# Designing a nanobody against UPF0147 protein JW754_03795

The target is the UPF0147 protein JW754_03795, or possibly one domain of it, and the binder is a 126-residue nanobody.

Target sequence: MTDKVKEAIELLEGILNDRGVPRNIKSSIEESMSTLNDPEESENVKLSTVISILDDASNDPNISLYARTKMWDVVSKLEELNR

Starting nanobody: QVQLVESGGGPVEAGGSLRLSCAASGRTDDIKFLAWFRQAPGKEREFLSVLLWSRNRTSIADSVKGRFTMSRDPAKITVYLQMNGLKPEDTAVYYCAAITPEAIYRGFGNEEDLDWGQGTQVTVSS

Computed backbone of the complex, before any changes:
């Protein structure tokens, strides 16, 4: 597991542990965690996949501003990581 | 230091529309989030909308959803607030800010952590 993948896992755990994030969003993030832990995937694909999952989840019109912004903060940090 | 300049405010009749602009200058390469707020007389500052610059994603506060829309000009670091169906209760000074996610998490109480513009007055008459 690379340092970038480890950092991504920590960022996602921050969302999973946040009581302000709804349960259906946390399920999507758990799928992202599975991708990050997949030994068969390259780092680039792992990070890009997680960014895509979070970006799609943040488009849900029914989630709170708090939850949407929390996910956007993680997306932004993952984009910097993947550069 | 980021400098933010709001414009486009003014008097407008109820039911009317305005488009506010916020131009960013100075140290702009660290800007990740730009937001609109307003403050009506005697009230606390109210969050209206935020834009994630890198992905051009916006979120609008429930109180103005359906009436207000946030957008950007990618050619310059400028964001807009399109305000439709204006009501007298929309009368306020409107502020642009370069914000951190923590400001949203904390409920927008600590202005010292943000880069604020000077504000633009919107006055809606009935």
């Amino acid at each position: 597991m690379t340092d970038k993948v480890k950092e991504a896992i920590e960022l996602l755990e921050g969302i999973l542990n946040d009581r302000g994030v709804p349960r259906n969003i946390k399920s999507s993030i758990e799928e992202s965690m599975s991708t990050l832990n997949d030994p068969e995937e390259s780092e680039n694909v792992k990070l890009s996949t997680v960014i895509s999952i979070l970006d799609d989840a943040s488009n849900d019109p029914n989630i709170s501003l708090y939850a949407r912004t929390k996910m956007w903060d993680v997306v932004s940090k993952l984009e910097e990581l993947n550069r | 230091q980021v400098q933010l300049v709001e414009s486009g405010g003014g008097p407008v009749e109820a039911g009317g529309s305005l488009r506010l602009s916020c131009a960013a200058s100075g140290r702009t390469d660290d800007i990740k989030f730009l937001a609109w707020f307003r403050q009506a007389p005697g009230k606390e500052r109210e969050f209206l909308s935020v834009l994630l610059w890198s992905r051009n994603r916006t979120s609008i506060a429930d109180s103005v959803k359906g009436r207000f829309t946030m957008s950007r000009d990618p050619a310059k670091i400028t964001v807009y607030l399109q305000m439709n169906g204006l009501k007298p209760e929309d009368t306020a000074v409107y502020y642009c800010a370069a914000i951190t996610p923590e400001a949203i998490y904390r409920g927008f109480g600590n202005e010292e952590d943000l880069d604020w513009g000077q504000g633009t007055q919107v006055t809606v008459s009935s």

Numbering runs sequentially along each chain and follows no antibody scheme. The site is mostly helical: target Leu65, Tyr66, Thr69 and Trp72 offer surface to bury, amid charged residues including Asp55, Asp73, Lys77, Glu79 and Glu80. Initially, the binder's CDR1 and CDR2 meet Trp72 and nearby acids, while CDR3 lies over Leu65, Tyr66 and Thr69.

All structures and binding changes here are computed predictions, not measurements. Each design is compared with its parent sequence, the best one up to that point.

## T58S

When T58S is applied, predicted binding persists essentially unchanged. Thr58 in CDR2 only grazes target Arg68 and Trp72, and serine still brushes Trp72. Binder Val50 gains contact with Trp72 while Ile104 loses target Thr69. The threonine methyl appears to matter little, and the parent sequence stays.

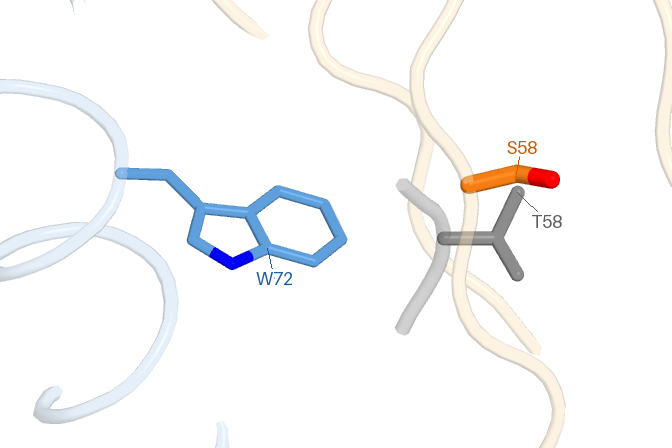
T58S beside target Trp72, with the old side chain gray, the new one orange and target residues blue. Each close-up shows one of several predicted models, with close polar atoms joined by dashes; the text follows the consensus of the predictions, so the two can differ.

## P101K/E111Y

Introduced together into CDR3, P101K/E111Y gives improved predicted affinity. Lys101 gives up the proline's contact with target Asp73, but Tyr111 rests against target Leu65, where glutamate had no steady partner. Elsewhere, binder Arg55 gains hydrogen bonds to target Ser76, Val50 meets Trp72, and Ile104 loses Thr69. Covering an exposed leucine with a ring is a plausible benefit, though neither mutation is tested alone. Both are carried forward.

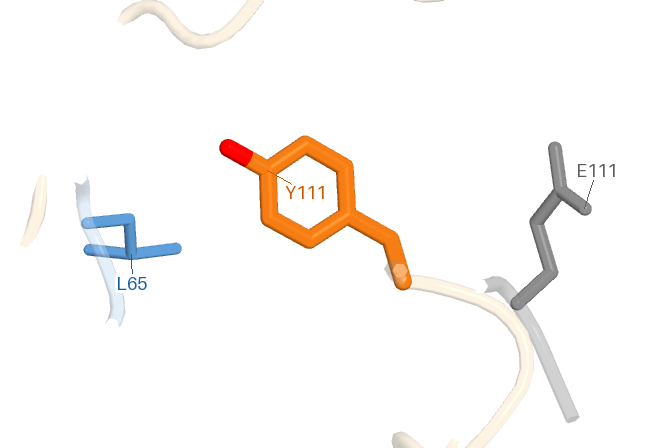
E111Y near target Leu65, with the old binder laid onto the new pose.

## F33W

It would seem that F33W leaves predicted affinity far lower. Phe33 in CDR1 sits against target Thr69 and Trp72; with tryptophan there, the binder cannot be placed reliably. The larger ring may not fit the space between the helix and the binder's loops. Phe33 is retained.

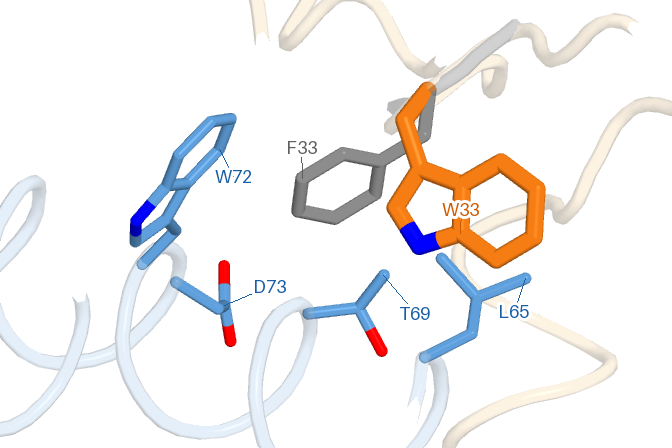
F33W laid onto the earlier design's pose, with target Leu65, Thr69, Trp72 and Asp73.

## R55G

Carrying R55G, the nanobody is predicted to bind about as well as the parent sequence. Arg55 in CDR2 hydrogen-bonds to target Ser76 and forms a salt bridge with Glu79, and glycine keeps none of this. Binder Leu52 also loses target Trp72, but Arg57 picks up Val75 and Glu79, which may compensate. The mutation is not adopted.

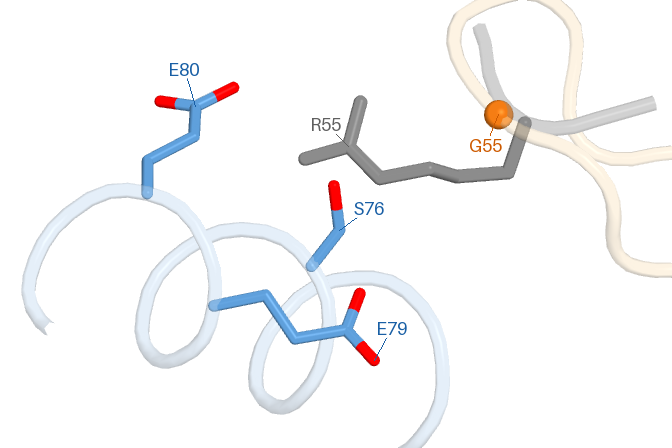
R55G with target Ser76, Glu79 and Glu80.

## R57M

When R57M is applied, the modelled interaction weakens. Arg57 in CDR2 pairs with target Asp55, hydrogen-bonds to target Ser58 and lies against Trp72. Methionine preserves only the tryptophan contact, suggesting that a long nonpolar chain cannot replace the charged tip. Arg57 stays.

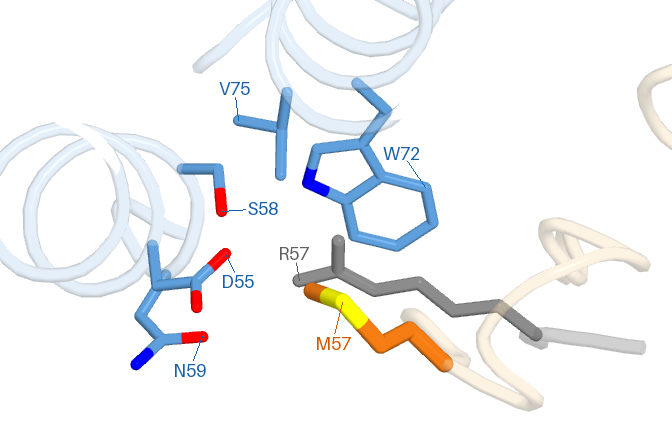
R57M among target Asp55, Ser58, Asn59, Trp72 and Val75.

## K32Y/R57N/F108L

K32Y/R57N/F108L sharply compromises predicted affinity, and no dependable complex emerges. In the parent sequence, binder Lys32 pairs with target Asp73, Arg57 with Asp55, and Phe108 covers Leu65 and Tyr66. Losing Arg57 probably contributes, given R57M, but simultaneous changes in all three CDRs cannot be disentangled. None is kept.

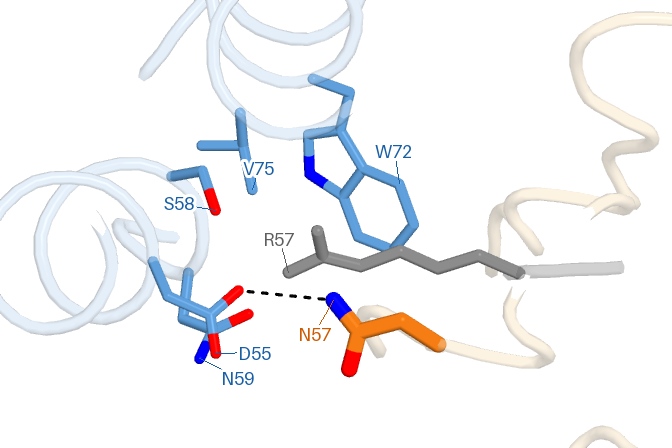
R57N with target Asp55, Ser58, Asn59, Trp72 and Val75.

## F33H/F108M

F33H/F108M appears to leave predicted affinity much lower, again without a trustworthy pose. The mutations replace the phenyl rings that meet target Thr69 and Trp72, and Leu65 and Tyr66, respectively. Histidine is smaller and more polar, so together with F33W this hints that binder position 33 is particular about shape and polarity. F108M could share the blame, and both are dropped.

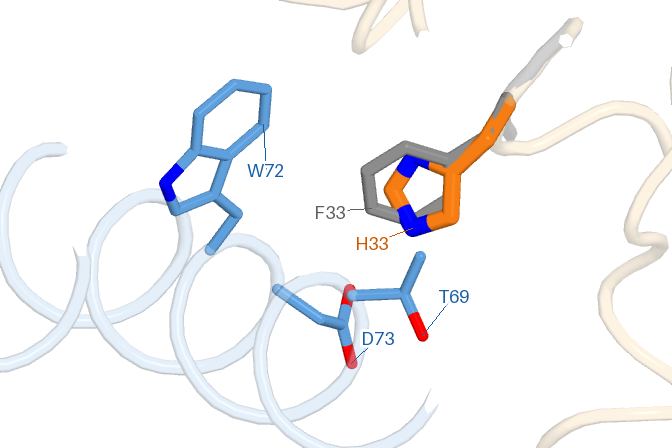
F33H laid onto the earlier design's pose, with target Thr69, Trp72 and Asp73.

## S59N

Carrying S59N, the binder is expected to be no different in strength from its parent. Ser59 in CDR2 touches target Trp72. Asparagine does too, and also lies against and hydrogen-bonds to target Arg68. An exposed hydrogen bond may earn little more than the bonds to water it replaces. Serine remains.

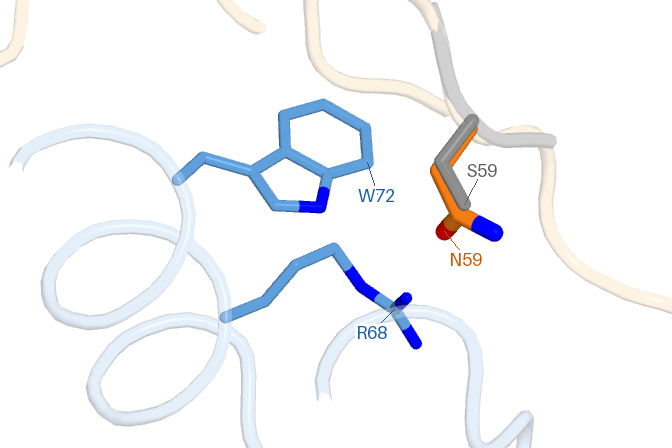
S59N with target Arg68 and Trp72.

## I104L

With I104L applied, predicted binding strengthens. Ile104 in CDR3 only skims target Tyr66 and Lys70, whereas leucine settles against Tyr66, Thr69 and Asp73. The side chains are equal in size, so the gain likely comes from shape: branching one carbon farther from the backbone seems to fit the helix surface better. Leu104 joins the parent sequence.

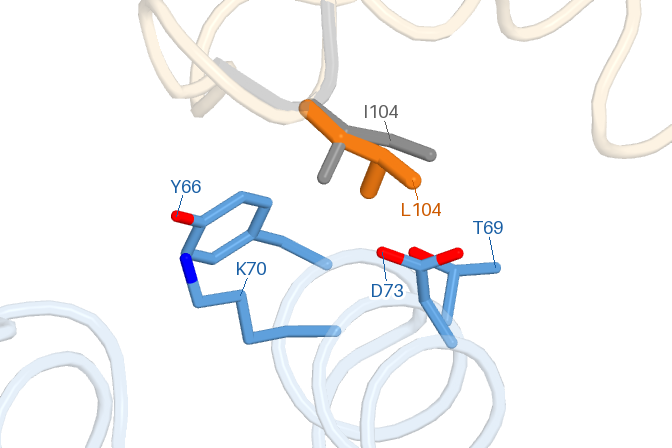
I104L with target Tyr66, Thr69, Lys70 and Asp73.

## S54G

Introduced into CDR2, S54G reduces predicted affinity. Ser54 makes only marginal contact with target Ser76, and glycine has no steady contact. So small a difference does not explain the result, though glycine might loosen the loop that carries binder Arg57. Ser54 is kept.

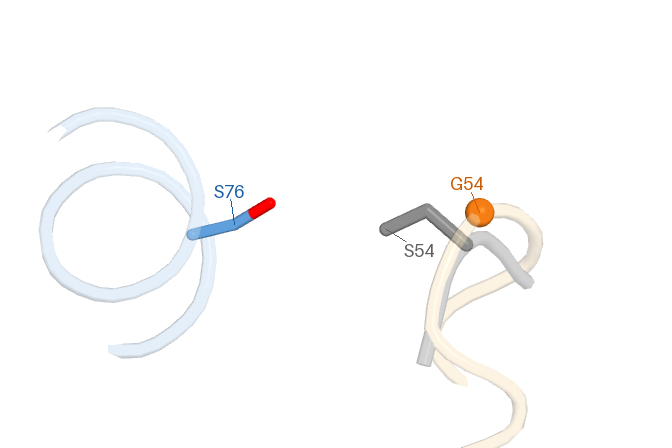
S54G beside target Ser76.

## R55Q

It would seem that R55Q leaves predicted affinity where it was. Glutamine trades the arginine's contacts with target Ser76 and its salt bridge to Glu79 for a hydrogen bond to Glu79. It also removes a positive charge near target Arg83, which may offset the loss. As with glycine, binder position 55 looks tolerant. The parent sequence is unchanged.

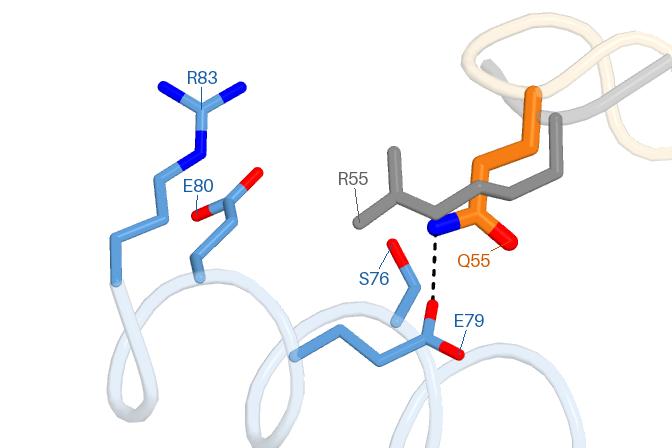
R55Q with target Ser76, Glu79, Glu80 and Arg83.

## K32L

Carrying K32L, the nanobody is predicted to be a stronger binder. Lys32 in CDR1 forms a salt bridge with target Asp73, which leucine hardly reaches. The new contacts come from CDR3: Ile99 meets target Thr69, Leu104 meets Lys70, and Tyr105 hydrogen-bonds to Lys77. The lysine lay near target Lys77 in an earlier model, so removing its charge may ease repulsion and let CDR3 seat more closely. Leu32 is carried forward.

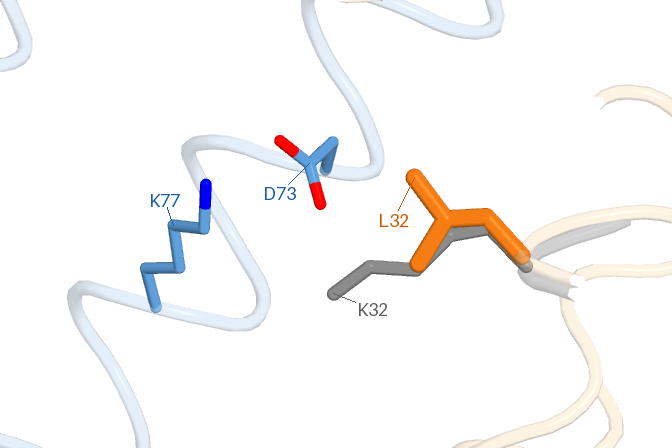
K32L with target Asp73 and Lys77.

## R57Q

When R57Q is applied, binding is expected to weaken. Glutamine stays against target Trp72 but loses the salt bridge to Asp55 and the hydrogen bonds to target Ser58 and Asn59. Binder Arg55 also loses its pairing with Glu80, and Ile99 its contact with Thr69. A neutral polar replacement falls short just as methionine does, which points to arginine's charge and reach. Arg57 is retained.

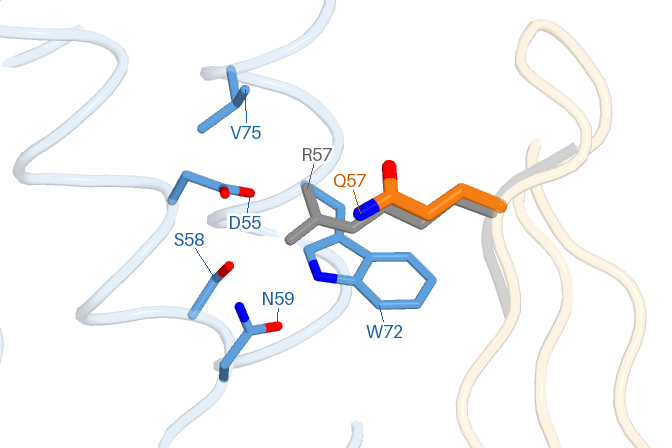
R57Q with target Asp55, Ser58, Asn59, Trp72 and Val75.

## Y111V

Introduced into CDR3, Y111V conserves predicted affinity. Tyrosine rests on target Leu65, while the shorter valine only grazes it. A ring here thus seems dispensable in this background, perhaps because binder Phe108 also covers Leu65. Tyr111 stays in the parent sequence.

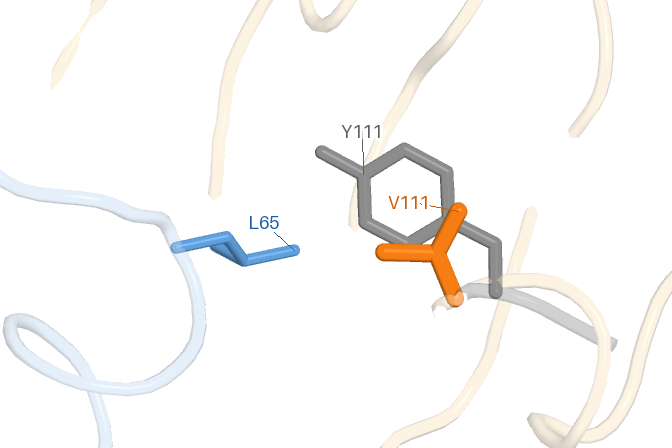
Y111V beside target Leu65.

## S54Q/F108M

S54Q/F108M would seem to leave predicted affinity lower. Gln54 gains a hydrogen bond to target Glu80, where serine merely brushed Ser76, and Met108 keeps the phenylalanine's contacts with Leu65 and Tyr66. However, binder Ile99 loses target Leu65 and Thr69, and Tyr105 loses its bond to Lys77. CDR3 may be seated less well, but either mutation could be responsible. Neither is adopted.

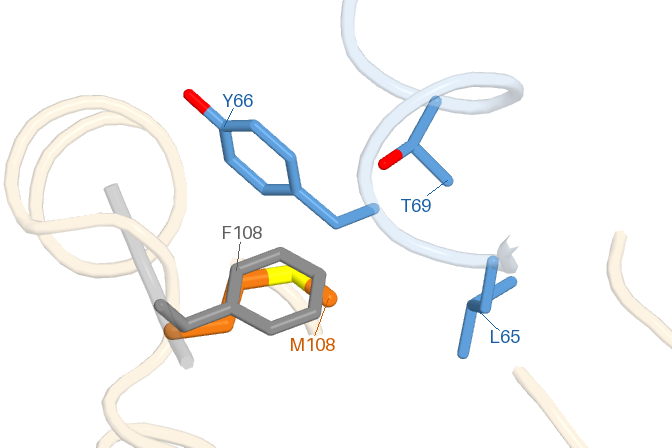
F108M with target Leu65, Tyr66 and Thr69.

## R55K/F108D/Y111F

Carrying R55K/F108D/Y111F, the binder is predicted to be stronger than its parent. Lys55 keeps the salt bridges to target Glu79 and Glu80, gives up the hydrogen bonds to Ser76, and no longer sits close to Arg83. Asp108 abandons target Leu65 and Tyr66, but Phe111 now covers both, where tyrosine met only Leu65.

Binder Phe33 gains target Asp73, Tyr105 gains Lys70, and the Leu104 backbone hydrogen-bonds to Tyr66, while Arg57 loses target Ser58 and Ile99 loses Thr69. Phe111 may be taking over the role of Phe108, although no single mutation can be credited. All three are carried forward.

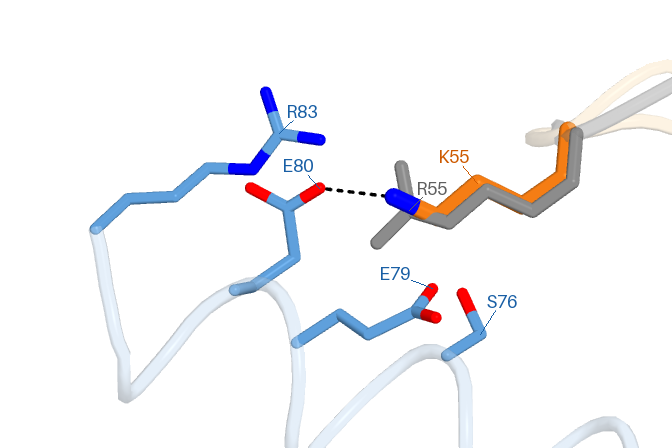
R55K with target Ser76, Glu79, Glu80 and Arg83.

## R57L/F111L

When R57L/F111L is applied, predicted binding weakens greatly. Leu57 loses the salt bridge to target Asp55 and scarcely reaches Trp72. Leu111 still contacts target Leu65 and Tyr66, while binder Tyr105 no longer rests against Asp73. The earlier results make position 57 the likelier cause, though the smaller side chain at 111 may add to it. Both mutations are discarded.

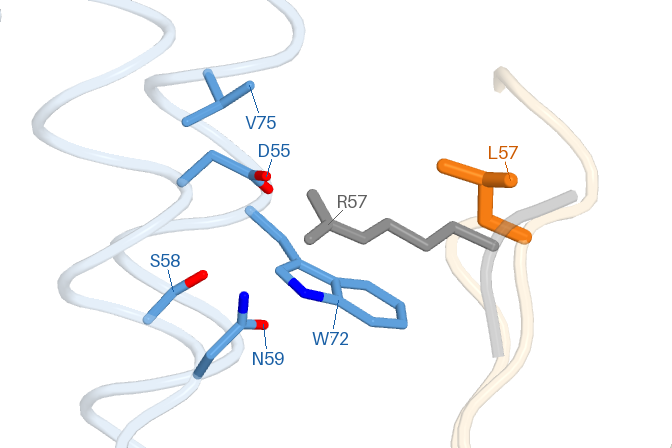
R57L with target Asp55, Ser58, Asn59, Trp72 and Val75.

## The resulting design

The best design overall carries K32L/R55K/P101K/I104L/F108D/E111F relative to the start. Its predicted binding is far better than the starting nanobody's, and its interface is modelled with confidence.

Final sequence: QVQLVESGGGPVEAGGSLRLSCAASGRTDDILFLAWFRQAPGKEREFLSVLLWSKNRTSIADSVKGRFTMSRDPAKITVYLQMNGLKPEDTAVYYCAAITKEALYRGDGNFEDLDWGQGTQVTVSS

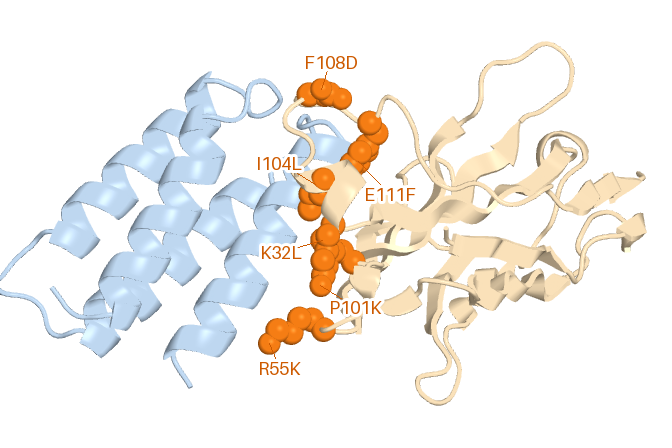
The whole final complex, with the target pale blue, the binder pale orange and side chains that differ from the start as orange spheres.

## What this target wants from a binder

The predictions favor a close nonpolar fit along the target helix, with a positive charge reaching target Asp55. Binder Arg57 supplies that charge while lying against Trp72, and every design that replaces it fares worse. Phe33 meets target Thr69, Trp72 and Asp73, with Leu52 and Ser59 also bordering Trp72. Position 33 seems to need a medium-sized nonpolar ring: tryptophan is strongly disfavored, and histidine is suspect.

In CDR3, leucine is preferred to isoleucine at 104, against target Tyr66, Thr69, Lys70 and Asp73, while Tyr105 offers hydrogen bonds to Asp73 and Lys77. Target Leu65 is covered by binder Phe37, Phe47, Val50 and Phe111. That patch appears to want hydrophobic cover, which need not come from position 108.

At the margins, the predictions favor leucine over lysine at binder position 32 and serine over glycine at 54. Lys55 pairs with target Glu79 and Glu80, but that position also tolerates neutral residues, and the substitutions tried at 58 and 59 change little. Above all, they argue against removing the charge at 57, enlarging the ring at 33, or assuming that an extra hydrogen bond or salt bridge will help on its own.